A tryptophan sits on the surface just ahead of the two active-site cysteines of this Actinomycetota thioredoxin, offering a broad ring for a binder to lean on. The binder here is a 65-residue helical minibinder. All structures and effects on binding below are a prediction model's estimates, and none has been measured.

Target sequence: MGANTVAVTDTTFKDAVLGADKPVLVDFWATWCGPCRMVAPVLEEIARDHADKLTVAKLDVDESPSTARDFQIMSIPTMILFDKGQPVKTIVGAKGKAALLRELDSIVGQSA

Starting binder: MTEEELLRELRRYAEIARRNYDSRDQAASALEFRFRQLVPGFSKEEKARLRRAAEEIAEEYFRGF

Backbone model:
């Protein structure tokens, strides 16, 4: 768990993600997933740099299989942007920081 | 589900992953994710056999990346 991202689980997902006041980017990951480990530091940077507009949460699909099933996760990493309790964008596969920020542009706007 | 049914699904999914992902690592991660969804309920010995077969499927379907 990084300093700027928050863990969510099957039991906390509804309140922490669907009930959140800010948009939440949820990273679906697992410890055995190499590409997931490559994207983790990028997500920490985004979480740090955009904390005023976005929460970045991480869900371990091995610990929380029900939520992964509910959102029909078919591969990892997969990131889903939730806004006002609705999934509004899905990003599949590991991406670099610039690519992720382009996907999130509607929320984080122009970077500094 | 039987071992044969699991492996049939993995081969189907490997073909989909080969077409949909840009790198072998991402396709392999997707196949591993699917394997782990399907394998609960099998014995330790069955899981080891299925793991070896899954590795063979990945080698076959992802060779061309």
């Amino acid at each position: 768990m990084g300093a700027n991202t928050v863990a969510v689980t099957d039991t906390t997902f509804k309140d922490a993600v669907l009930g959140a006041d800010k948009p939440v980017l949820v990273d679906f990951w697992a410890t055995w997933c190499g590409p997931c480990r490559m994207v983790a530091p990028v997500l920490e940077e985004i979480a740090r740099d955009h904390a005023d507009k976005l929460t970045v949460a991480k869900l371990d699909v091995d610990e929380s299989p029900s939520t992964a099933r509910d959102f029909q996760i078919m591969s990892i990493p997969t990131m889903i942007l939730f806004d006002k309790g609705q999934p509004v964008k899905t990003i599949v596969g590991a991406k670099g920081k610039a690519a992720l920020l382009r996907e999130l542009d509607s929320i984080v706007g122009q970077s500094a | 589900m039987t071992e044969e049914e699991l492996l049939r699904e993995l081969r189907r999914y490997a073909e989909i992953a080969r077409r949909n992902y840009d790198s072998r690592d991402q396709a392999a991660s997707a196949l591993e994710f699917r394997f782990r969804q399907l394998v609960p309920g099998f014995s330790k010995e069955e899981k080891a056999r299925l793991r070896r077969a899954a590795e063979e499927i990945a080698e076959e379907y992802f060779r061309g990346f």

That tryptophan is the target's Trp32. The site also includes Pro35 on a helix, Val92 on a strand, and loops carrying Val61, Asp62, Ile73 to Ile76, and Ala94. The binder faces them mainly with its second helix. Every replacement is in the binder, and each variant is compared with the reference, the best design up to that point.

## Variant 1: positions 29 and 34

The second helix takes serine 29 to alanine and arginine 34 to asparagine. Ser29 rests on target Pro35 and hydrogen bonds to the target's Ile76 backbone, while Arg34 has no steady partner.

The calculation favors the pair, which becomes the reference. Ala29 keeps the proline contact without the hydrogen bond, Asn34 grazes target Met74, and binder Tyr13 loses its bond to the Met74 backbone. Alanine's helix preference and nonpolar methyl may compensate, though either replacement could be responsible.

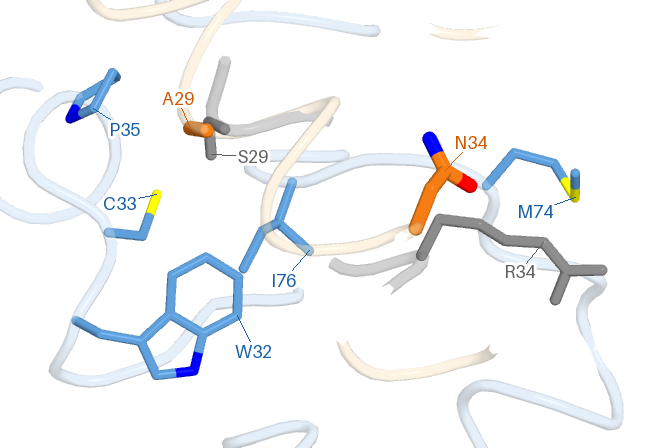
Serine 29 to alanine and arginine 34 to asparagine near Pro35, Met74 and Ile76, with old side chains gray, new ones orange and target residues blue. Dashes in these pictures mark polar contacts in a single prediction; a bond that most other predictions lack is treated as absent in the text.

## Variant 2: positions 29, 30, 32 and 36

This combines alanine 29 to serine, alanine 30 to serine, glutamate 32 to proline and arginine 36 to glutamate. The alanines meet target Pro35 and, faintly, Ser75; the other two lie against target Trp32.

The set is strongly disfavored, and the model cannot place the binder reliably. A helix-breaking proline is an obvious suspect.

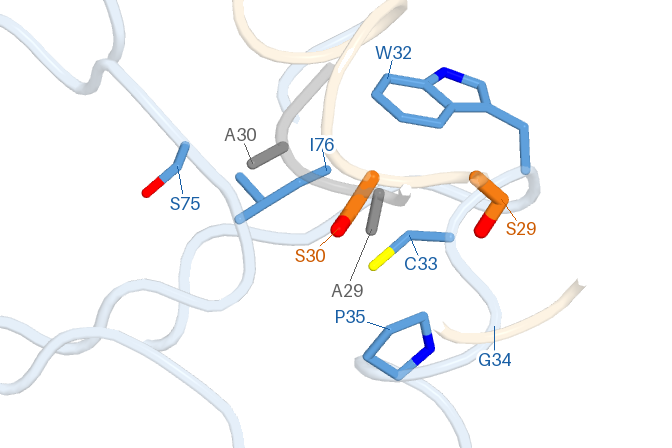
Alanines 29 and 30 to serine, near target Trp32, Pro35 and Ser75.

## Variant 3: positions 21, 26, 32 and 33

The replacements are tyrosine 21 to phenylalanine, glutamine 26 to phenylalanine, glutamate 32 to aspartate and phenylalanine 33 to tyrosine. Loop residue Tyr21 hydrogen bonds to target Ser75 and touches Val92. Gln26 touches target Pro35 and bonds to the Ala94 backbone. Glu32 and Phe33 share target Trp32, with Phe33 also covering Ile73 to Ile76.

Together they are heavily disfavored, leaving the binding mode uncertain. Losing Gln26's amide or burying a hydroxyl at 33 could each be costly.

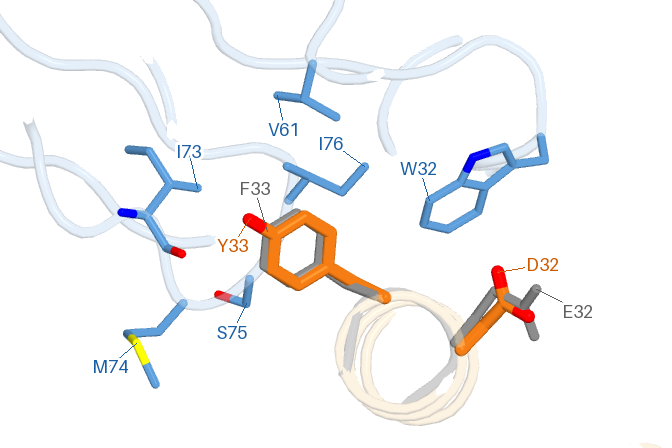
Phenylalanine 33 to tyrosine and glutamate 32 to aspartate, overlaid on the reference pose near target Trp32, Val61 and Ile76.

## Variant 4: positions 16 and 22

Here we have isoleucine 16 to arginine in the first helix and aspartate 22 to serine in the following loop. Neither original residue steadily touches the target.

The calculation disfavors this by a wide margin and finds no dependable placement. Contacts don't explain it; the binder's own fold may be disturbed.

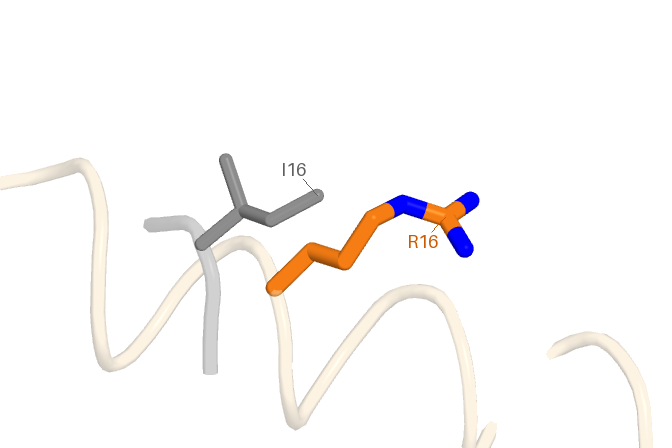
Isoleucine 16 to arginine, with no target residue close enough to draw.

## Variant 5: positions 32, 33, 34 and 36

This variant makes glutamate 32 to tryptophan, phenylalanine 33 to methionine, asparagine 34 to glutamine and arginine 36 to serine. Asn34 brushes target Met74, and the others surround target Trp32.

It is sharply disfavored, with no trustworthy complex. Reshaping three neighbors of the target tryptophan at once probably spoils its cradle.

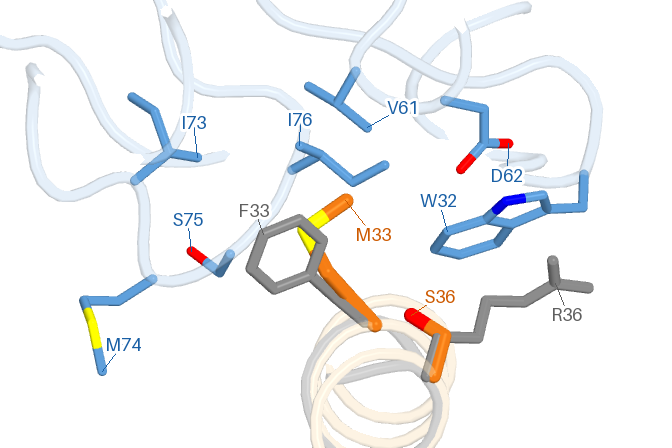
Phenylalanine 33 to methionine and arginine 36 to serine, overlaid on the reference pose near target Trp32, Val61 and Asp62.

## Variant 6: positions 6, 25, 30 and 65

Leucine 6 to alanine and phenylalanine 65 to leucine change residues without steady target contacts. They accompany aspartate 25 to glutamate, against target Pro35, and alanine 30 to serine, just within reach of target Ser75.

The calculation strongly disfavors them and leaves the docking unresolved. Smaller hydrophobic residues might loosen the binder's core, or position 30 may dislike a hydroxyl.

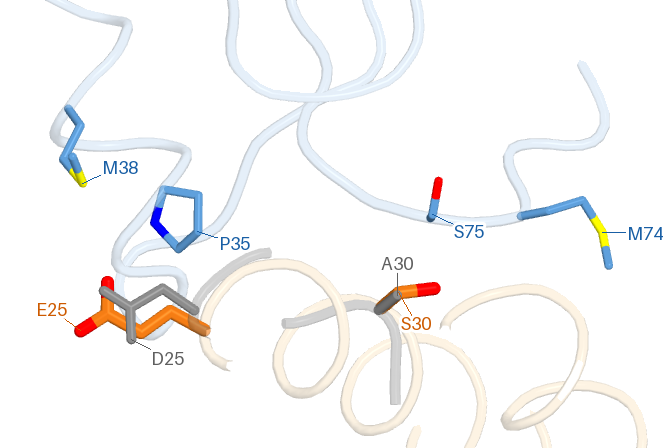
Aspartate 25 to glutamate and alanine 30 to serine, near target Pro35, Met38 and Ser75.

## Variant 7: positions 25, 26, 29 and 30

The second helix receives aspartate 25 to glutamate, glutamine 26 to aspartate, alanine 29 to glycine and alanine 30 to methionine. The first three touch target Pro35, Gln26 also bonds to Ala94, and Ala30 skims Ser75.

This is greatly disfavored, and no clear arrangement emerges. Aspartate may fall short of the target backbone, and methionine may crowd the interface.

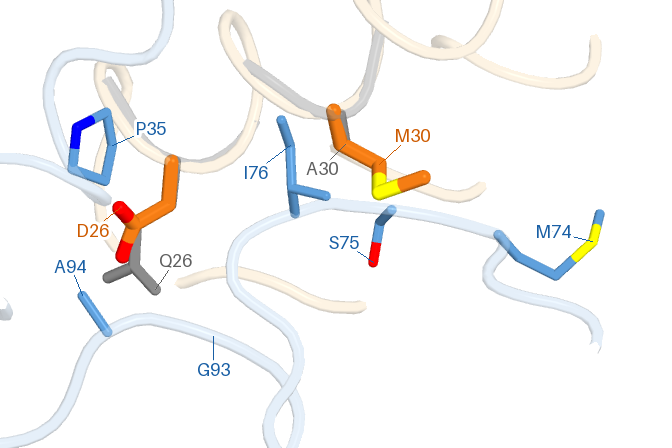
Glutamine 26 to aspartate and alanine 30 to methionine, overlaid on the reference pose near target Pro35, Ser75 and Ala94.

## Variant 8: positions 29 and 33

Alanine 29 to serine, at target Pro35, comes with phenylalanine 33 to valine, between target Trp32 and the Ile73 to Ile76 loop.

The pair is heavily disfavored, its position on the target uncertain. Since the starting design accommodates Ser29, the likelier cause is short, branched valine leaving the ring's space unfilled.

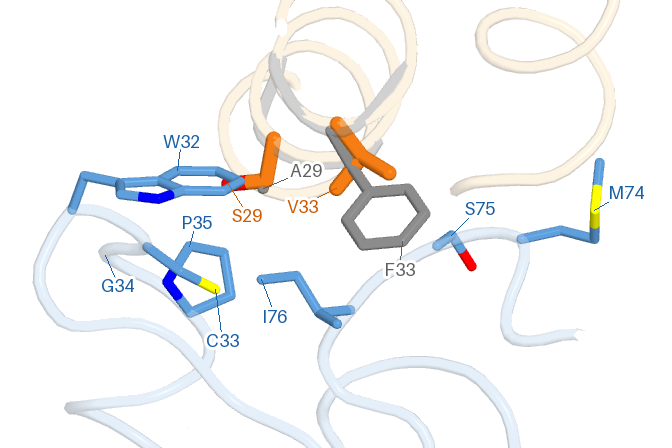
Phenylalanine 33 to valine and alanine 29 to serine, overlaid on the reference pose near target Trp32, Pro35 and Ile76.

## Variant 9: positions 25 and 32

Aspartate 25 to tyrosine and glutamate 32 to leucine replace the acids touching target Pro35 and Trp32, respectively.

The calculation disfavors the result strongly, without settling on an interface. These edge positions may suit polar groups that can stay in water.

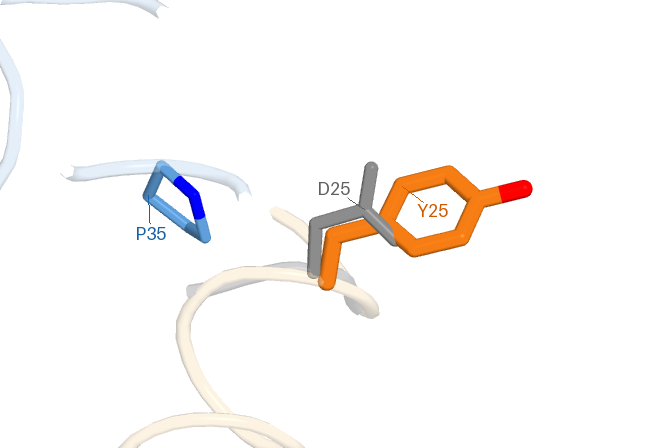
Aspartate 25 to tyrosine, overlaid on the reference pose beside target Pro35.

## Variant 10: positions 29 and 34

Alanine 29 to glycine removes the methyl against target Pro35, and asparagine 34 to tyrosine enlarges a residue that grazes target Met74.

The combination is severely disfavored and has no reliable placement. Glycine may weaken the helix, or tyrosine may not fit.

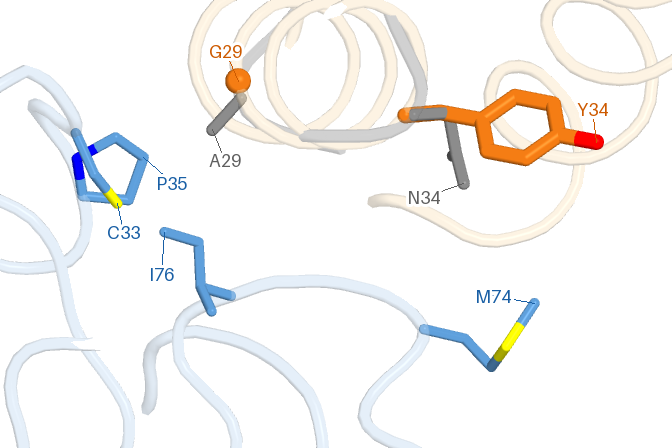
Asparagine 34 to tyrosine and alanine 29 to glycine, overlaid on the reference pose near target Pro35 and Met74.

## Variant 11: positions 20 and 21

The replacements are asparagine 20 to glutamine, ending the first helix, and tyrosine 21 to phenylalanine. Asn20 has no steady partner, while Tyr21 touches target Val92 and hydrogen bonds to Ser75.

Strongly favored by the calculation, this becomes the reference. Phe21 keeps the Val92 contact, Gln20 brushes it, and binder Arg36 gains a salt bridge with target Asp62. Shedding the hydroxyl may let the binder seat better, although Gln20 could contribute. Variant 3 also contains Phe21, so its trouble probably lies elsewhere.

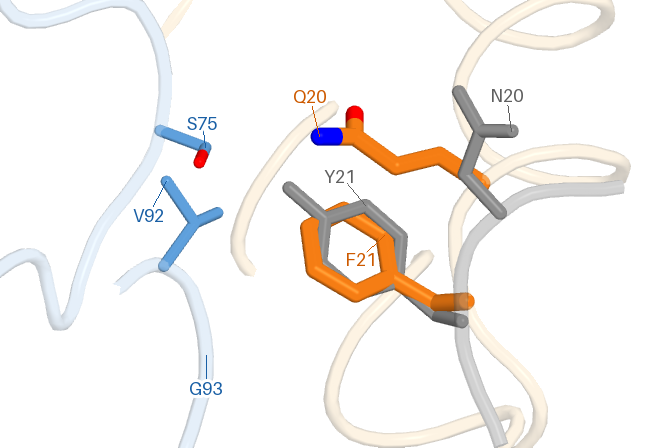
Tyrosine 21 to phenylalanine and asparagine 20 to glutamine, near target Ser75, Val92 and Gly93.

## Variant 12: positions 29 and 30

Alanine 29 to leucine and alanine 30 to serine alter the small residues facing target Pro35 and Ser75.

The calculation heavily disfavors both together, with no convincing docking. Leucine may push the helix away, but Ser30 is suspect too, since variants 2 and 6 share it.

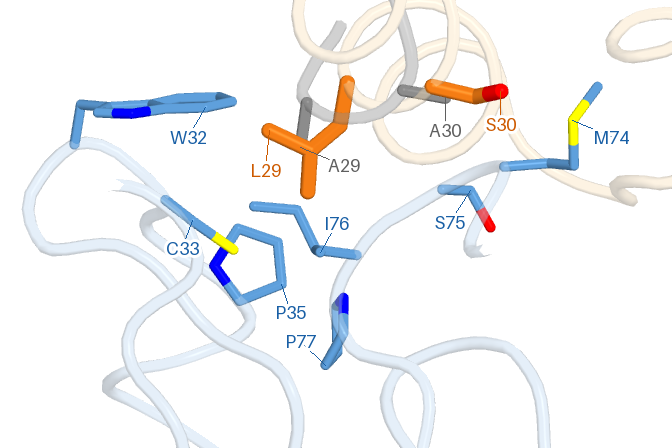
Alanine 29 to leucine and alanine 30 to serine, near target Pro35, Ser75 and Ile76.

## Variant 13: positions 33 and 36

This pairs phenylalanine 33 to leucine with arginine 36 to tyrosine. Phe33 now covers target Val61 and Ile73 to Ile76, while Arg36 lies on target Trp32 and pairs with Asp62.

It is strongly disfavored, and the orientation becomes uncertain. Tyrosine cannot form the salt bridge, and leucine offers less surface.

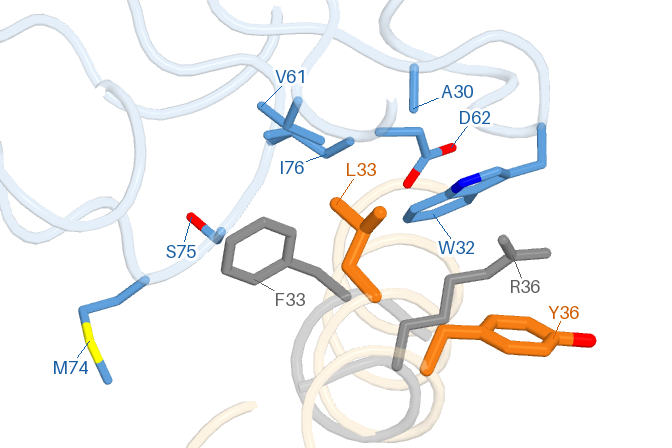
Phenylalanine 33 to leucine and arginine 36 to tyrosine, overlaid on the reference pose near target Trp32, Val61 and Asp62.

## Variant 14: positions 30 and 36

Alanine 30 to glycine, beside target Ser75, joins arginine 36 to proline, at target Trp32 and Asp62.

These are disfavored by a large margin, with no dependable complex. Both likely destabilize the helix, and proline also removes the charge.

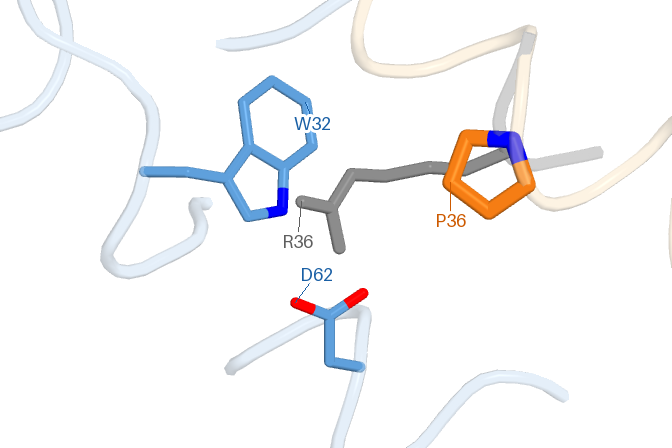
Arginine 36 to proline, overlaid on the reference pose near target Trp32 and Asp62.

## Variant 15: positions 21 and 33

Phenylalanine 21 to histidine changes the ring on target Val92, and phenylalanine 33 to leucine the ring on Val61 and Ile73 to Ile76.

The calculation disfavors this, though not drastically. His21 only skims target Ser75 and Val92, Leu33 loses target Ile76, and Ala29 leaves target Pro35. Ala30 settles against target Ser75 and Asn34 bonds to the Met74 backbone, but these apparently cannot offset thinner hydrophobic packing. Leu33 remains docked here, which casts suspicion on Tyr36 in variant 13.

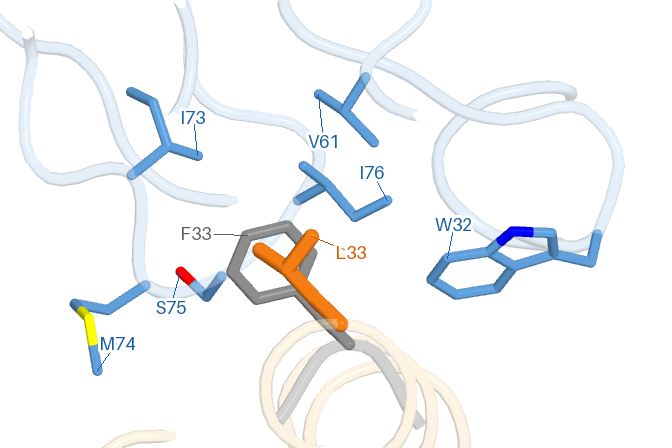
Phenylalanine 33 to leucine, near target Trp32, Val61 and Ile73 to Ile76.

## Variant 16: positions 32 and 36

Glutamate 32 to leucine and arginine 36 to tryptophan replace two residues flanking target Trp32, the arginine also reaching Asp62.

The variant is sharply disfavored and cannot be placed with confidence. Hydrophobic bulk seems a poor substitute for long, charged side chains here.

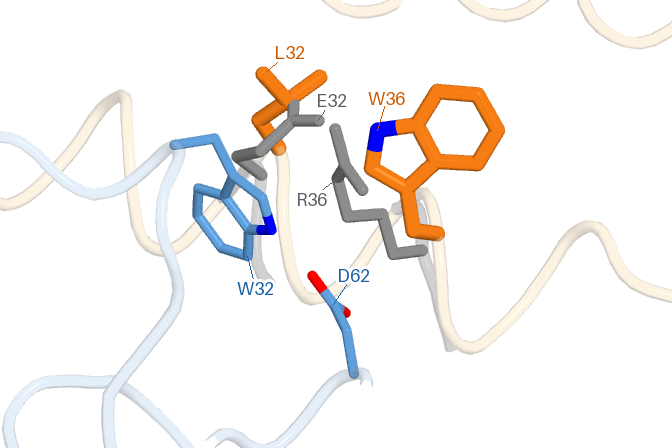
Arginine 36 to tryptophan and glutamate 32 to leucine, overlaid on the reference pose near target Trp32 and Asp62.

## Variant 17: positions 26 and 32

Glutamine 26 to methionine affects the contacts with target Pro35 and Ala94, and glutamate 32 to arginine the contact with target Trp32.

The calculation greatly disfavors the pair, leaving the interface undefined. Methionine cannot reproduce the amide's hydrogen bond, and Arg32 may repel the binder's own Arg36.

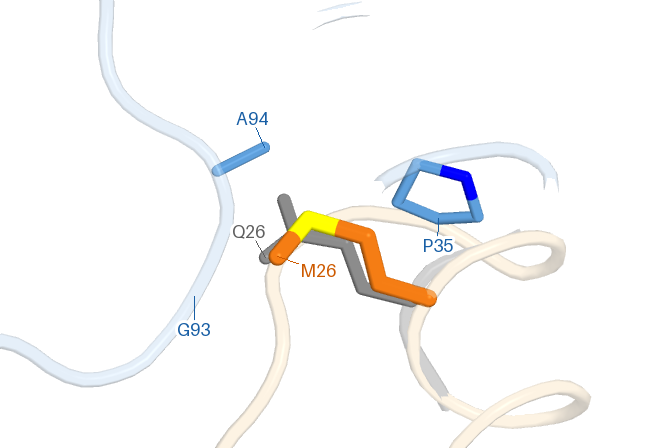
Glutamine 26 to methionine, overlaid on the reference pose near target Pro35, Gly93 and Ala94.

## Variant 18: positions 13, 25, 28 and 37

This combines tyrosine 13 to isoleucine, aspartate 25 to glutamate, alanine 28 to aspartate and glutamine 37 to arginine. Tyr13 grazes target Met74, Asp25 touches target Pro35, and the others have no steady partner.

The set is favored and is carried forward. Arg37 lies against target Met74, Asn34 gains a hydrogen bond to that residue's backbone, and Glu25 keeps the Pro35 contact. Ile13 and Asp28 make no lasting target contact. A closer hold on Met74 may explain the gain, but no replacement is isolated. Glu25 alone is unlikely to account for variants 6 and 7.

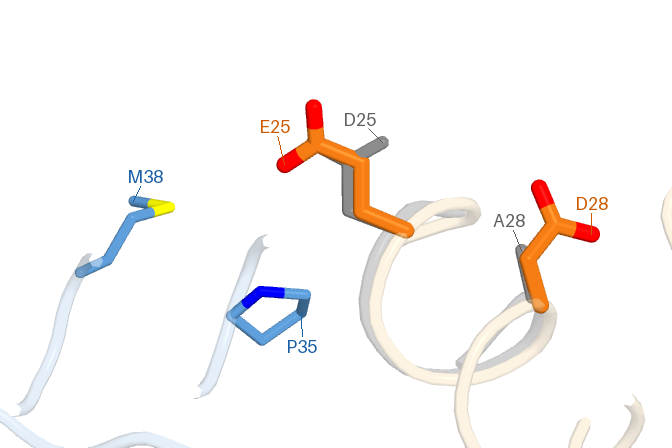
Aspartate 25 to glutamate and alanine 28 to aspartate, near target Pro35 and Met38.

## What the predictions favor

The best design combines variants 1, 11 and 18. The calculation strongly favors it over the start and is confident in its interface.

Final binder: MTEEELLRELRRIAEIARRQFDSREQADAALEFNFRRLVPGFSKEEKARLRRAAEEIAEEYFRGF

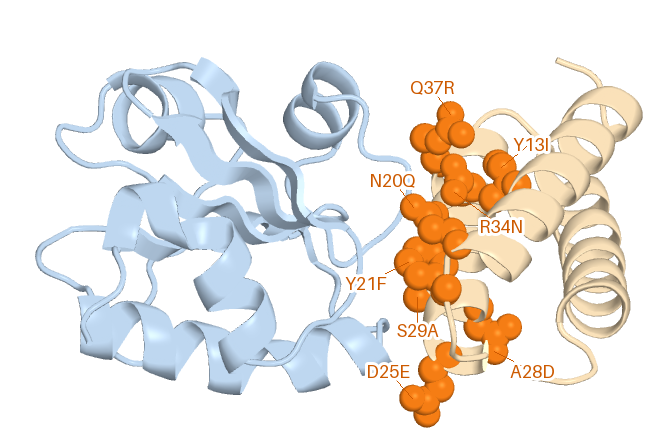
The final complex, with the target pale blue, the binder pale orange and side chains that differ from the start as orange spheres.

The predictions favor two nonpolar rings on the binder: Phe33, spanning target Trp32, Val61 and Ile73 to Ile76, and Phe21, against Ser75 and Val92. Long, charged Glu32 and Arg36 flank the target tryptophan, with the arginine reaching Asp62. Small alanines suit positions 29 and 30, while Glu25, Gln26 and Ala29 meet target Pro35. The amides of Gln26 and Asn34 bond to the target backbone at Ala94 and Met74, and Arg37 covers Met74.

Replacements always come in groups here, so individual preferences are inferences. With that caveat, the predictions favor avoiding proline or glycine in the second helix, bulk at 29 and 30, smaller side chains at 33, loss of the amide at 26, and hydrophobic substitutes at 32 and 36.